User: The target is a bacterial RidA family protein.

Target sequence: MFKPISTNQAPAAIGPYSQAVDLGNMLFISGQIPLDPNTMEFVSEDIEAQTHQVMKNVGAILKEAGLDYQHLAKASIFLDSMDDFSKVNDIYASYLSEPYPARAAVEVSRLPKGAKVEIEAIAVKN

Starting nanobody, numbered sequentially along the chain: QVQLVESGGGLVQPGRSLRLSCAASGYTLSSSILAWYRQAPGKQRELVASIVNNGIIFYADSVKGRFTISRDNGKNTVYLQMNSLKPEDTAVYYCNVPVEDYWGQGTQVTVSS

In silico complex, binder last:
Amino acid sequence: MFKPISTNQAPAAIGPYSQAVDLGNMLFISGQIPLDPNTMEFVSEDIEAQTHQVMKNVGAILKEAGLDYQHLAKASIFLDSMDDFSKVNDIYASYLSEPYPARAAVEVSRLPKGAKVEIEAIAVKN
Amino acid sequence: QVQLVESGGGLVQPGRSLRLSCAASGYTLSSSILAWYRQAPGKQRELVASIVNNGIIFYADSVKGRFTISRDNGKNTVYLQMNSLKPEDTAVYYCNVPVEDYWGQGTQVTVSS
Repeated sequence: MFKPISTNQAPAAIGPYSQAVDLGNMLFISGQIPLDPNTMEFVSEDIEAQTHQVMKNVGAILKEAGLDYQHLAKASIFLDSMDDFSKVNDIYASYLSEPYPARAAVEVSRLPKGAKVEIEAIAVKN
Repeated sequence: QVQLVESGGGLVQPGRSLRLSCAASGYTLSSSILAWYRQAPGKQRELVASIVNNGIIFYADSVKGRFTISRDNGKNTVYLQMNSLKPEDTAVYYCNVPVEDYWGQGTQVTVSS
């Protein structure tokens, strides 16, 4: 049994998904793209600005669940171009501290709405 | 109680410079991501510059080469040096600590003849 998490500080769920679901000990966070939660438009064409916004969206969802970035156990990073990896990685890492979550990073053919980065995540409560 | 206070805004002519300051109290800036955002009337708030943990700096393309972000850990203050100002830089400028999501109240910058 799971509890849906919803906050207006992250982009609204506009389809058959929740921003996150809480399983008790674990939180599954839907992939976040760099939408401004107020306008539902991309914050910028710049990959660094997009990555900051993706991480802020993840953080807002964590906060609604009573968690923070230190509870992240797994992150999956989806890129429209692997050429952006080092920039994304530098910003992503700056939101975190050791121990870091498990991670995958992959290039995909396209992301929703033409995003350059999407991050989905799993948090655990310790 | 955490407080971020921006100062240094004002009215200036195109081509001139301003230096914004953001002083923090109740929070130590020295190891944090620090960011400057701005919001023009009728527009969404946009990231202008950020400085991340190991000193890596990002600038939005619209300000690259003209603006400089820096921090003074001794004064617990982050700065935005804004050179060659354009009317398009007119906005309220906000200091932000992204991880904790702290925001200042903003300082108005108006660039007008």

Expert: The structures and binding outcomes here are all predictions, with no experimental affinity data behind them.

User: What happens when the nanobody's CDR2 takes I56V and F58W together?

Expert: The variant scores far below the starting design. Binder I56 originally rests against target D90, and binder F58 against target D46 and E48. With a shorter side chain at 56 and a larger ring at 58, the prediction finds no reliable pose. Either mutation could be responsible, and both are dropped.

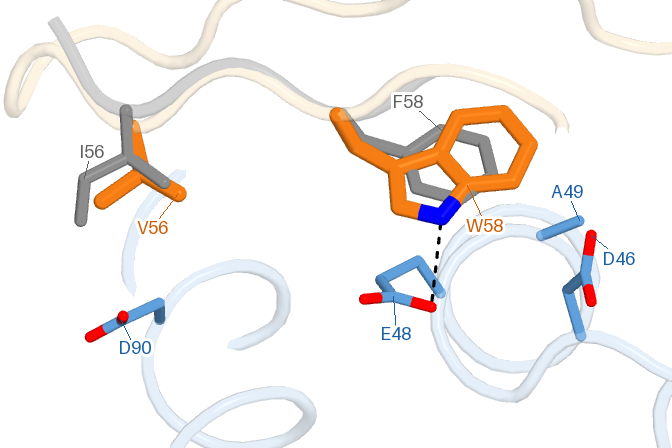
I56V and F58W near target D46, E48, A49 and D90, with old side chains in gray, new ones in orange and target residues in blue. Each close-up shows one of several predicted models, with close polar atoms joined by dashes; the text follows the consensus of the predictions, so the two can differ.

User: What about F58A alone?

Expert: It is predicted to weaken binding greatly. Alanine removes the ring that lies against target D46 and E48, and the nanobody no longer has a dependable placement. That suggests the ring is an important support, even beside acidic residues. The starting design remains the running best.

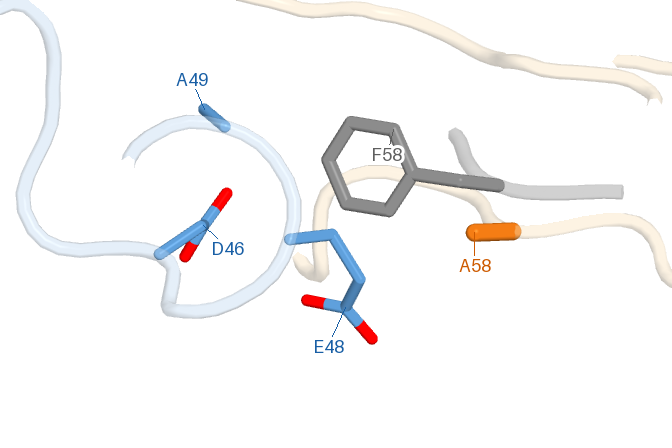
F58A beside target D46, E48 and A49.

User: How does V52Q in CDR2 fare with D101Y in CDR3?

Expert: The pair comes out far behind in the prediction and is discarded. Binder V52 sits against target S94, while binder D101 forms a salt bridge with target K56. The mutations make a hydrophobic contact polar and remove the bridge's negative charge. No trustworthy pose emerges, and their effects cannot be separated.

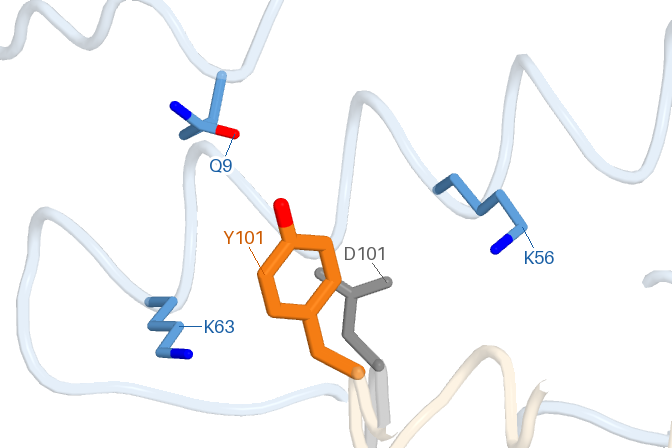
D101Y laid onto the earlier design's pose, with target Q9, K56 and K63.

User: What does I56K do?

Expert: This variant is predicted to bind better and becomes the running best. Isoleucine only packs against D90, on a target helix. Lysine keeps that contact and adds a salt bridge to the same residue. The gain probably comes from offering the acidic side chain a positive partner without giving up the packing.

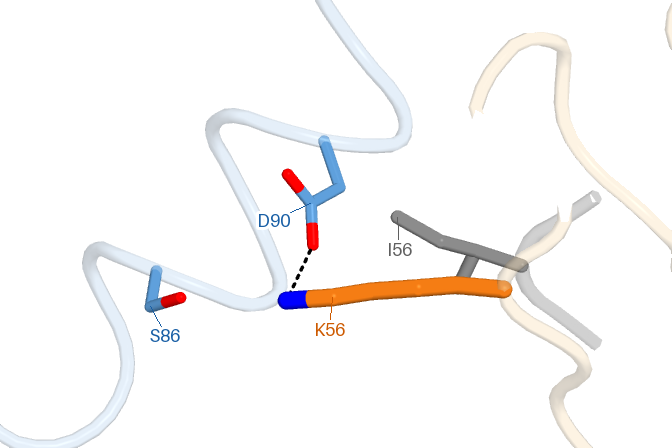
I56K with target S86 and D90.

User: With that lysine in place, what about I33A and V52H?

Expert: Together they score far below the running best, so neither stays. Binder I33, in CDR1, lies against target H52, S94 and Y95, and binder V52 also touches S94. The variant cannot be placed with confidence. Alanine may leave a gap, or histidine may fit poorly where the smaller valine sits.

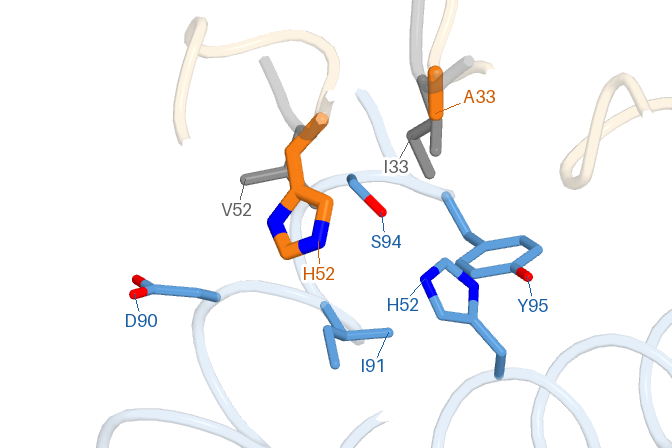
I33A and V52H among target H52, D90, I91, S94 and Y95.

User: And D101A by itself?

Expert: It is predicted to be very harmful and is rejected. The salt bridge from binder D101 to target K56 disappears, and alanine makes no lasting contact. Binder Y37 gains a hydrogen bond to that lysine and binder P98 now packs against it, but these neutral contacts apparently cannot replace the charge pair.

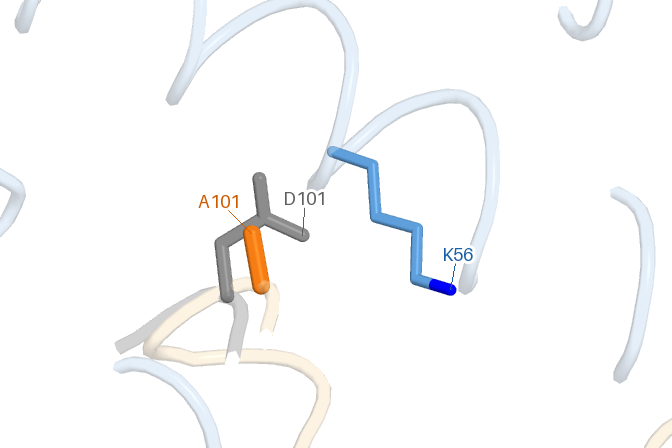
D101A next to target K56.

User: How does F58L compare?

Expert: It falls far behind in the prediction, leaving the running best unchanged. Binder F58 leans on target E48 in this design, and with leucine there is no convincing pose. Since alanine also fares badly, the position seems to need more than hydrophobicity, perhaps the flat face of the phenyl ring.

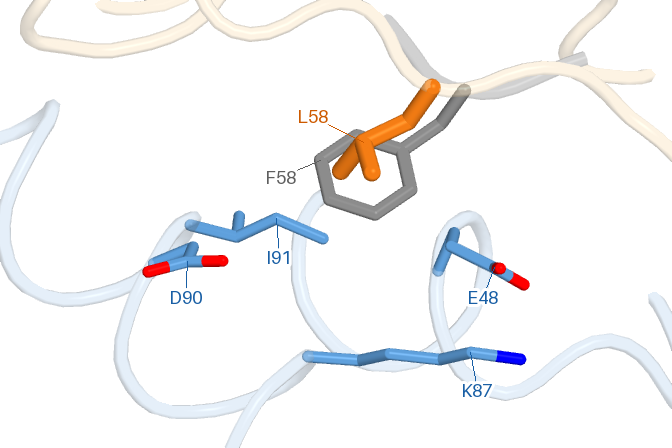
F58L with target E48, K87, D90 and I91.

User: What is the effect of N53K in CDR2?

Expert: It is predicted to strengthen binding, and it is carried forward. Asparagine packs against target S94 and hydrogen-bonds to its backbone. Lysine still packs there, bonds to S94 through its own backbone, and reaches the backbone of target L96 in the adjoining loop. Binder F58 also gains contact with target D90. A longer side chain plausibly has easier access to the backbone where this helix ends.

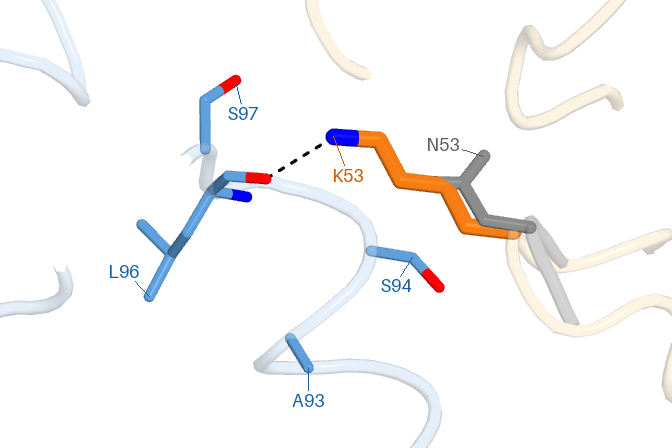
N53K beside target A93, S94, L96 and S97.

User: What if the binder then takes V52L and K56Y?

Expert: The combination comes out ahead in the prediction and is the new running best. Valine touches target I91 and S94, and the larger leucine extends that packing to D90. Tyrosine gives up lysine's contacts with D90, including the salt bridge, and hydrogen-bonds to target E48 instead.

Nearby, binder F58 trades target D90 for D46, and binder I33 loses contact with target H52. Framework Q44 switches a hydrogen bond from the target's F42 backbone to D36. Fuller packing by leucine may contribute, but neither mutation can be credited alone.

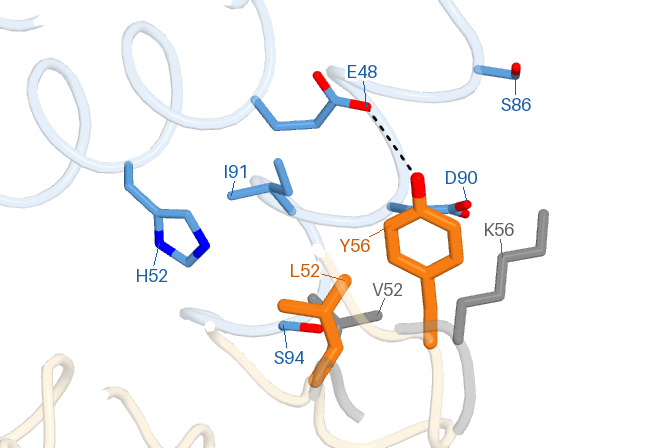
V52L and K56Y with target E48, H52, S86, D90, I91 and S94.

User: How does K53S do on that design?

Expert: It is predicted to bind much worse and is not kept. Lysine packs on target S94 and hydrogen-bonds to the backbones of S94 and L96, whereas serine only grazes S94. Serine is polar too, but appears too short to make those contacts.

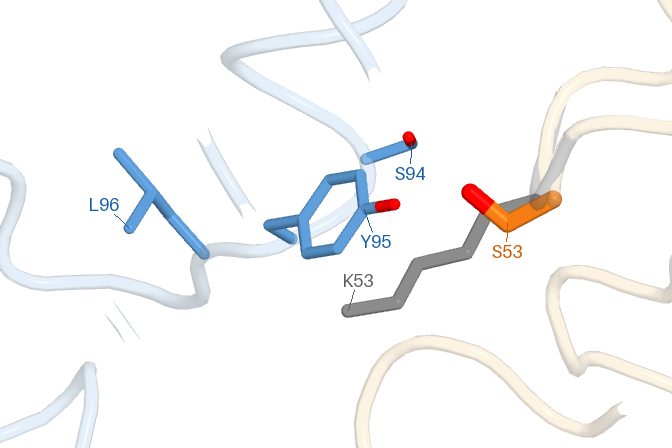
K53S facing target S94, Y95 and L96.

User: And K53S together with F58K?

Expert: That variant scores far below the running best, has no reliable pose and is set aside. Besides shortening the side chain that reaches target S94 and L96, it removes the ring resting on target D46 and E48. A lysine might seem suited to those acids, but K53S already scores poorly alone, so the effect of F58K is unclear.

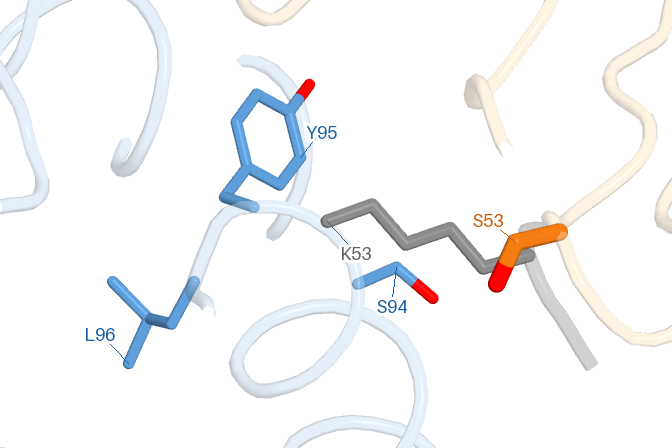
K53S laid onto the earlier design's pose, with target S94, Y95 and L96.

User: What about N54Y, also in CDR2?

Expert: The prediction puts it far behind, so asparagine stays. Binder N54 only brushes target D90, and tyrosine makes similarly faint contact with target Y100. Binder Q44 also loses its hydrogen bond to target D36. These small changes do not explain so large a drop.

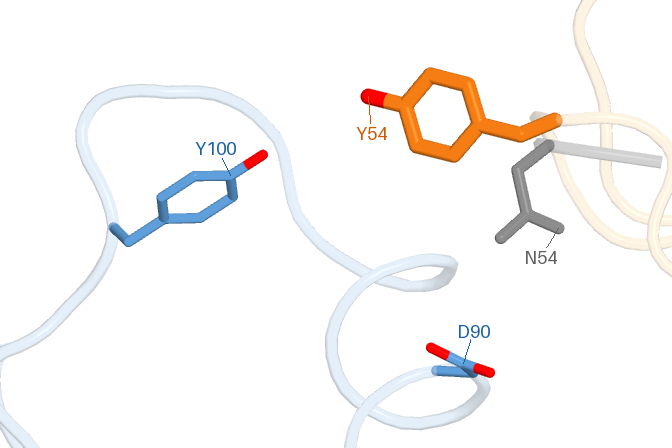
N54Y with target D90 and Y100.

User: What does S50T do at the start of CDR2?

Expert: It is predicted to be harmless, scoring about level with the running best, which keeps its serine. Serine hydrogen-bonds to target H52, while threonine packs against it instead, and binder Y37 loses its packing on target K56. That particular hydrogen bond seems replaceable by close contact from a similarly small residue.

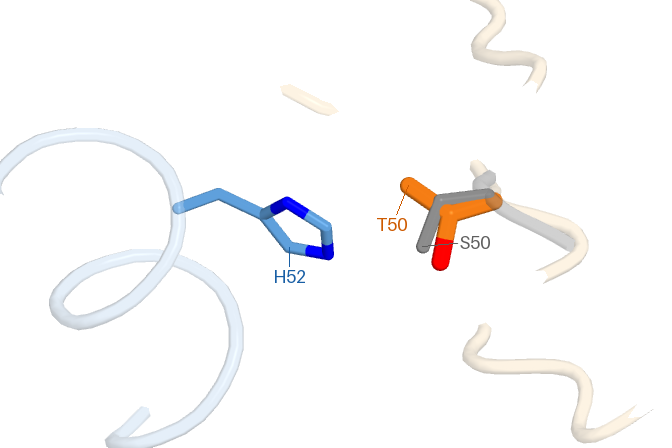
S50T against target H52.

User: How does P98E in CDR3 fare?

Expert: It is predicted to weaken binding sharply and is discarded. Proline rests against the ring of target Y95, and with glutamate no credible pose is found. Although target K56 is nearby, a longer, charged side chain may be hard to accommodate beside that aromatic surface.

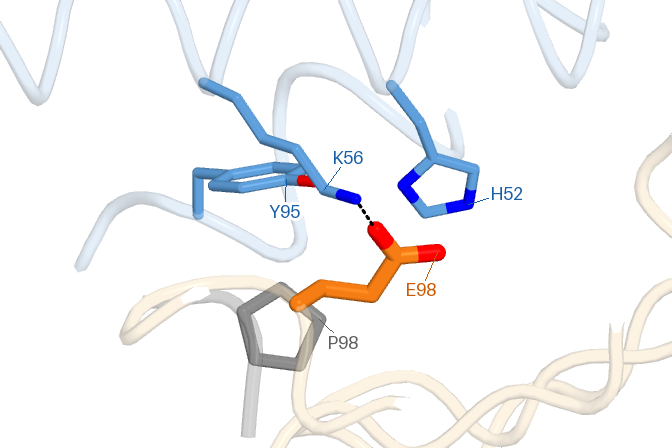
P98E near target H52, K56 and Y95.

User: What about S50N with N96D in CDR3?

Expert: This pair scores far below the running best and is not adopted. Asparagine at 50 preserves serine's hydrogen bond to target H52. At binder position 96, a hydrogen bond to target K56 becomes a salt bridge, and binder D101 regains its own bridge to that lysine. However, framework Y37 and L47 lose their packing on target K56 and H52, respectively. The lost packing may outweigh the added charge pairs, though which mutation is responsible is unknown.

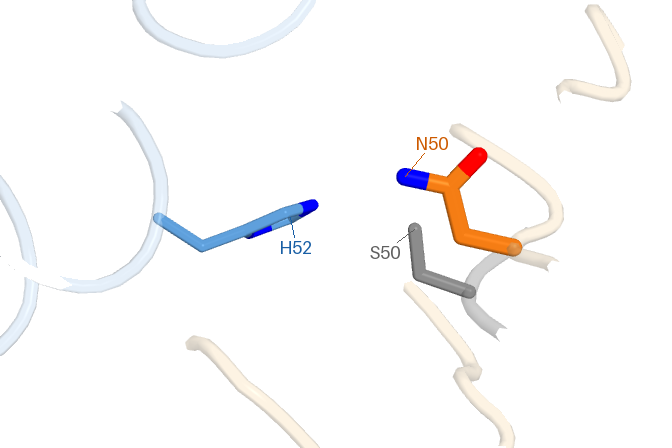
S50N beside target H52.

User: And S50N combined with K53S?

Expert: It comes out far behind in the prediction, and the running best stands. The mutations replace the binder's hydrogen-bond partners for target H52 and for the S94 and L96 backbone, and the resulting pose is too uncertain to interpret. K53S could account for a large drop by itself, so this says little about S50N.

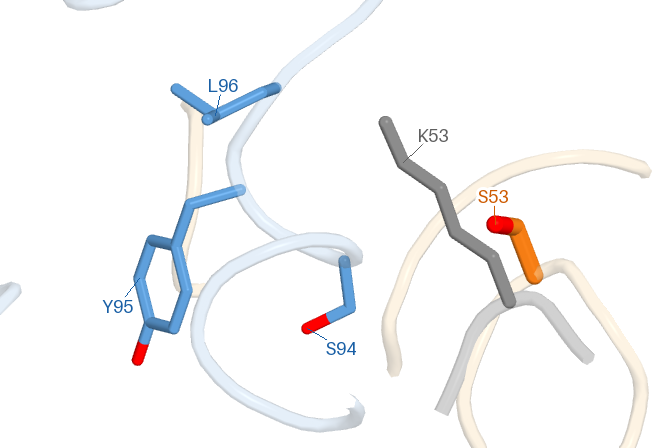
K53S with target S94, Y95 and L96.

User: What happens with K53Q?

Expert: Predicted binding is essentially unchanged, and lysine is retained. Glutamine keeps the packing on target S94 and the hydrogen bond to its backbone, but loses the bond to L96. Neither that bond nor the positive charge therefore seems essential. Set beside serine and asparagine, the result points to a long side chain able to donate a hydrogen bond.

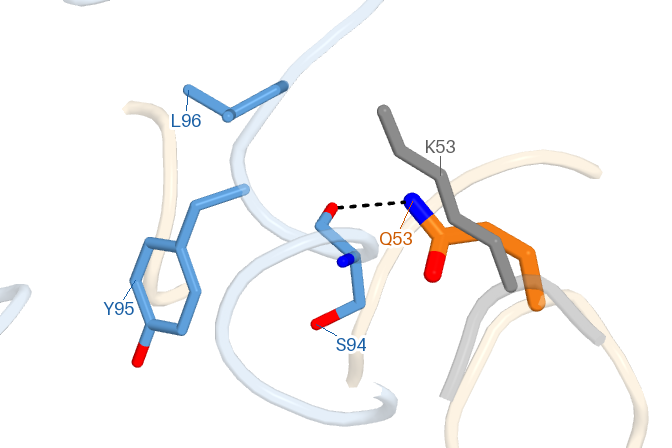
K53Q next to target S94, Y95 and L96.

User: What if L52V and K53N restore the original residues at those positions?

Expert: The variant is predicted to bind far worse, so L52 and K53 stay. Valine touches only target S94, losing leucine's contacts with D90 and I91. Asparagine packs on S94 but makes neither of lysine's hydrogen bonds to the target backbone. Binder Y56 gains packing on target E48 and I91, apparently too little to compensate. Both shorter side chains lose contacts, and their shares of the drop are unresolved.

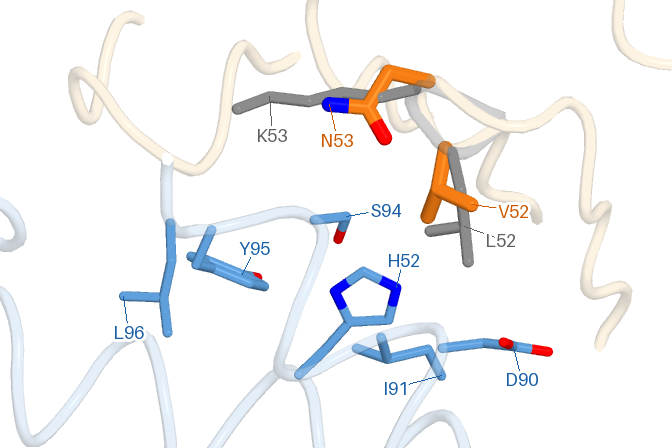
L52V and K53N with target H52, D90, I91, S94, Y95 and L96.

User: How do Y56K and P98G fare together?

Expert: They score above the running best, and both are kept. Binder position 56 exchanges tyrosine's hydrogen bond to target E48 for lysine's packing and salt bridge with D90. Glycine gives up proline's contact with target Y95 and makes no persistent contact itself. Binder D101 recovers its salt bridge to target K56, and binder Q44 bonds to the target's F42 backbone again in place of D36. The two salt bridges may explain the gain, and glycine could let CDR3 adjust, but neither mutation is tested separately on this design.

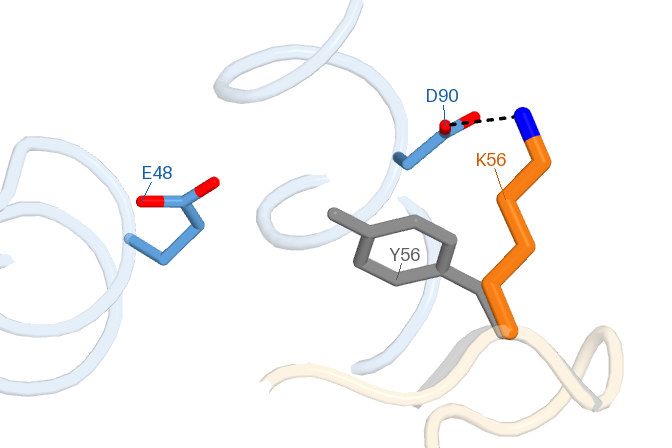
Y56K with target E48 and D90.

User: Which design is best overall?

Expert: That last variant, which carries V52L, N53K, I56K and P98G relative to the start. It is predicted to bind far better than the starting nanobody, and its modelled interface is confident.

Final sequence: QVQLVESGGGLVQPGRSLRLSCAASGYTLSSSILAWYRQAPGKQRELVASILKNGKIFYADSVKGRFTISRDNGKNTVYLQMNSLKPEDTAVYYCNVGVEDYWGQGTQVTVSS

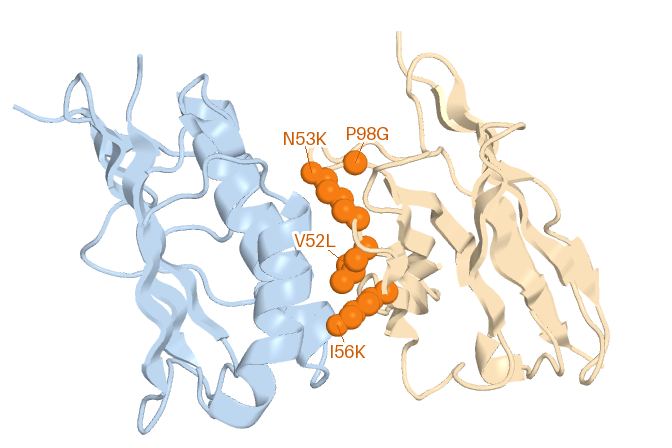
The final complex, with the target in pale blue, the binder in pale orange and the side chains that differ from the start as orange spheres.

User: What does this target want from a binder?

Expert: The predictions favor close coverage of the target's helical surface from D90 to Y95. Binder L52 packs on D90, I91 and S94, binder I33 covers S94 and Y95, and binder V99 meets Y95 and Y69. At binder position 53, a long hydrogen-bond donor, lysine or glutamine, suits the backbone around target S94.

They also favor two charge pairs: binder K56 with target D90, and binder D101 with target K56. Tyrosine at binder 56 is a workable alternative alongside L52. Phenylalanine is preferred at binder 58, against target D46 and E48, and a small serine or threonine at 50, facing target H52. Framework Y37 and L47 add packing on the helix carrying target H52 and K56.

The binder changes to avoid, according to the predictions, are alanine or leucine at 58, serine at 53, tyrosine at 54, glutamate at 98 and alanine at 101. An extra salt bridge appears to be a poor trade when the surrounding packing is lost.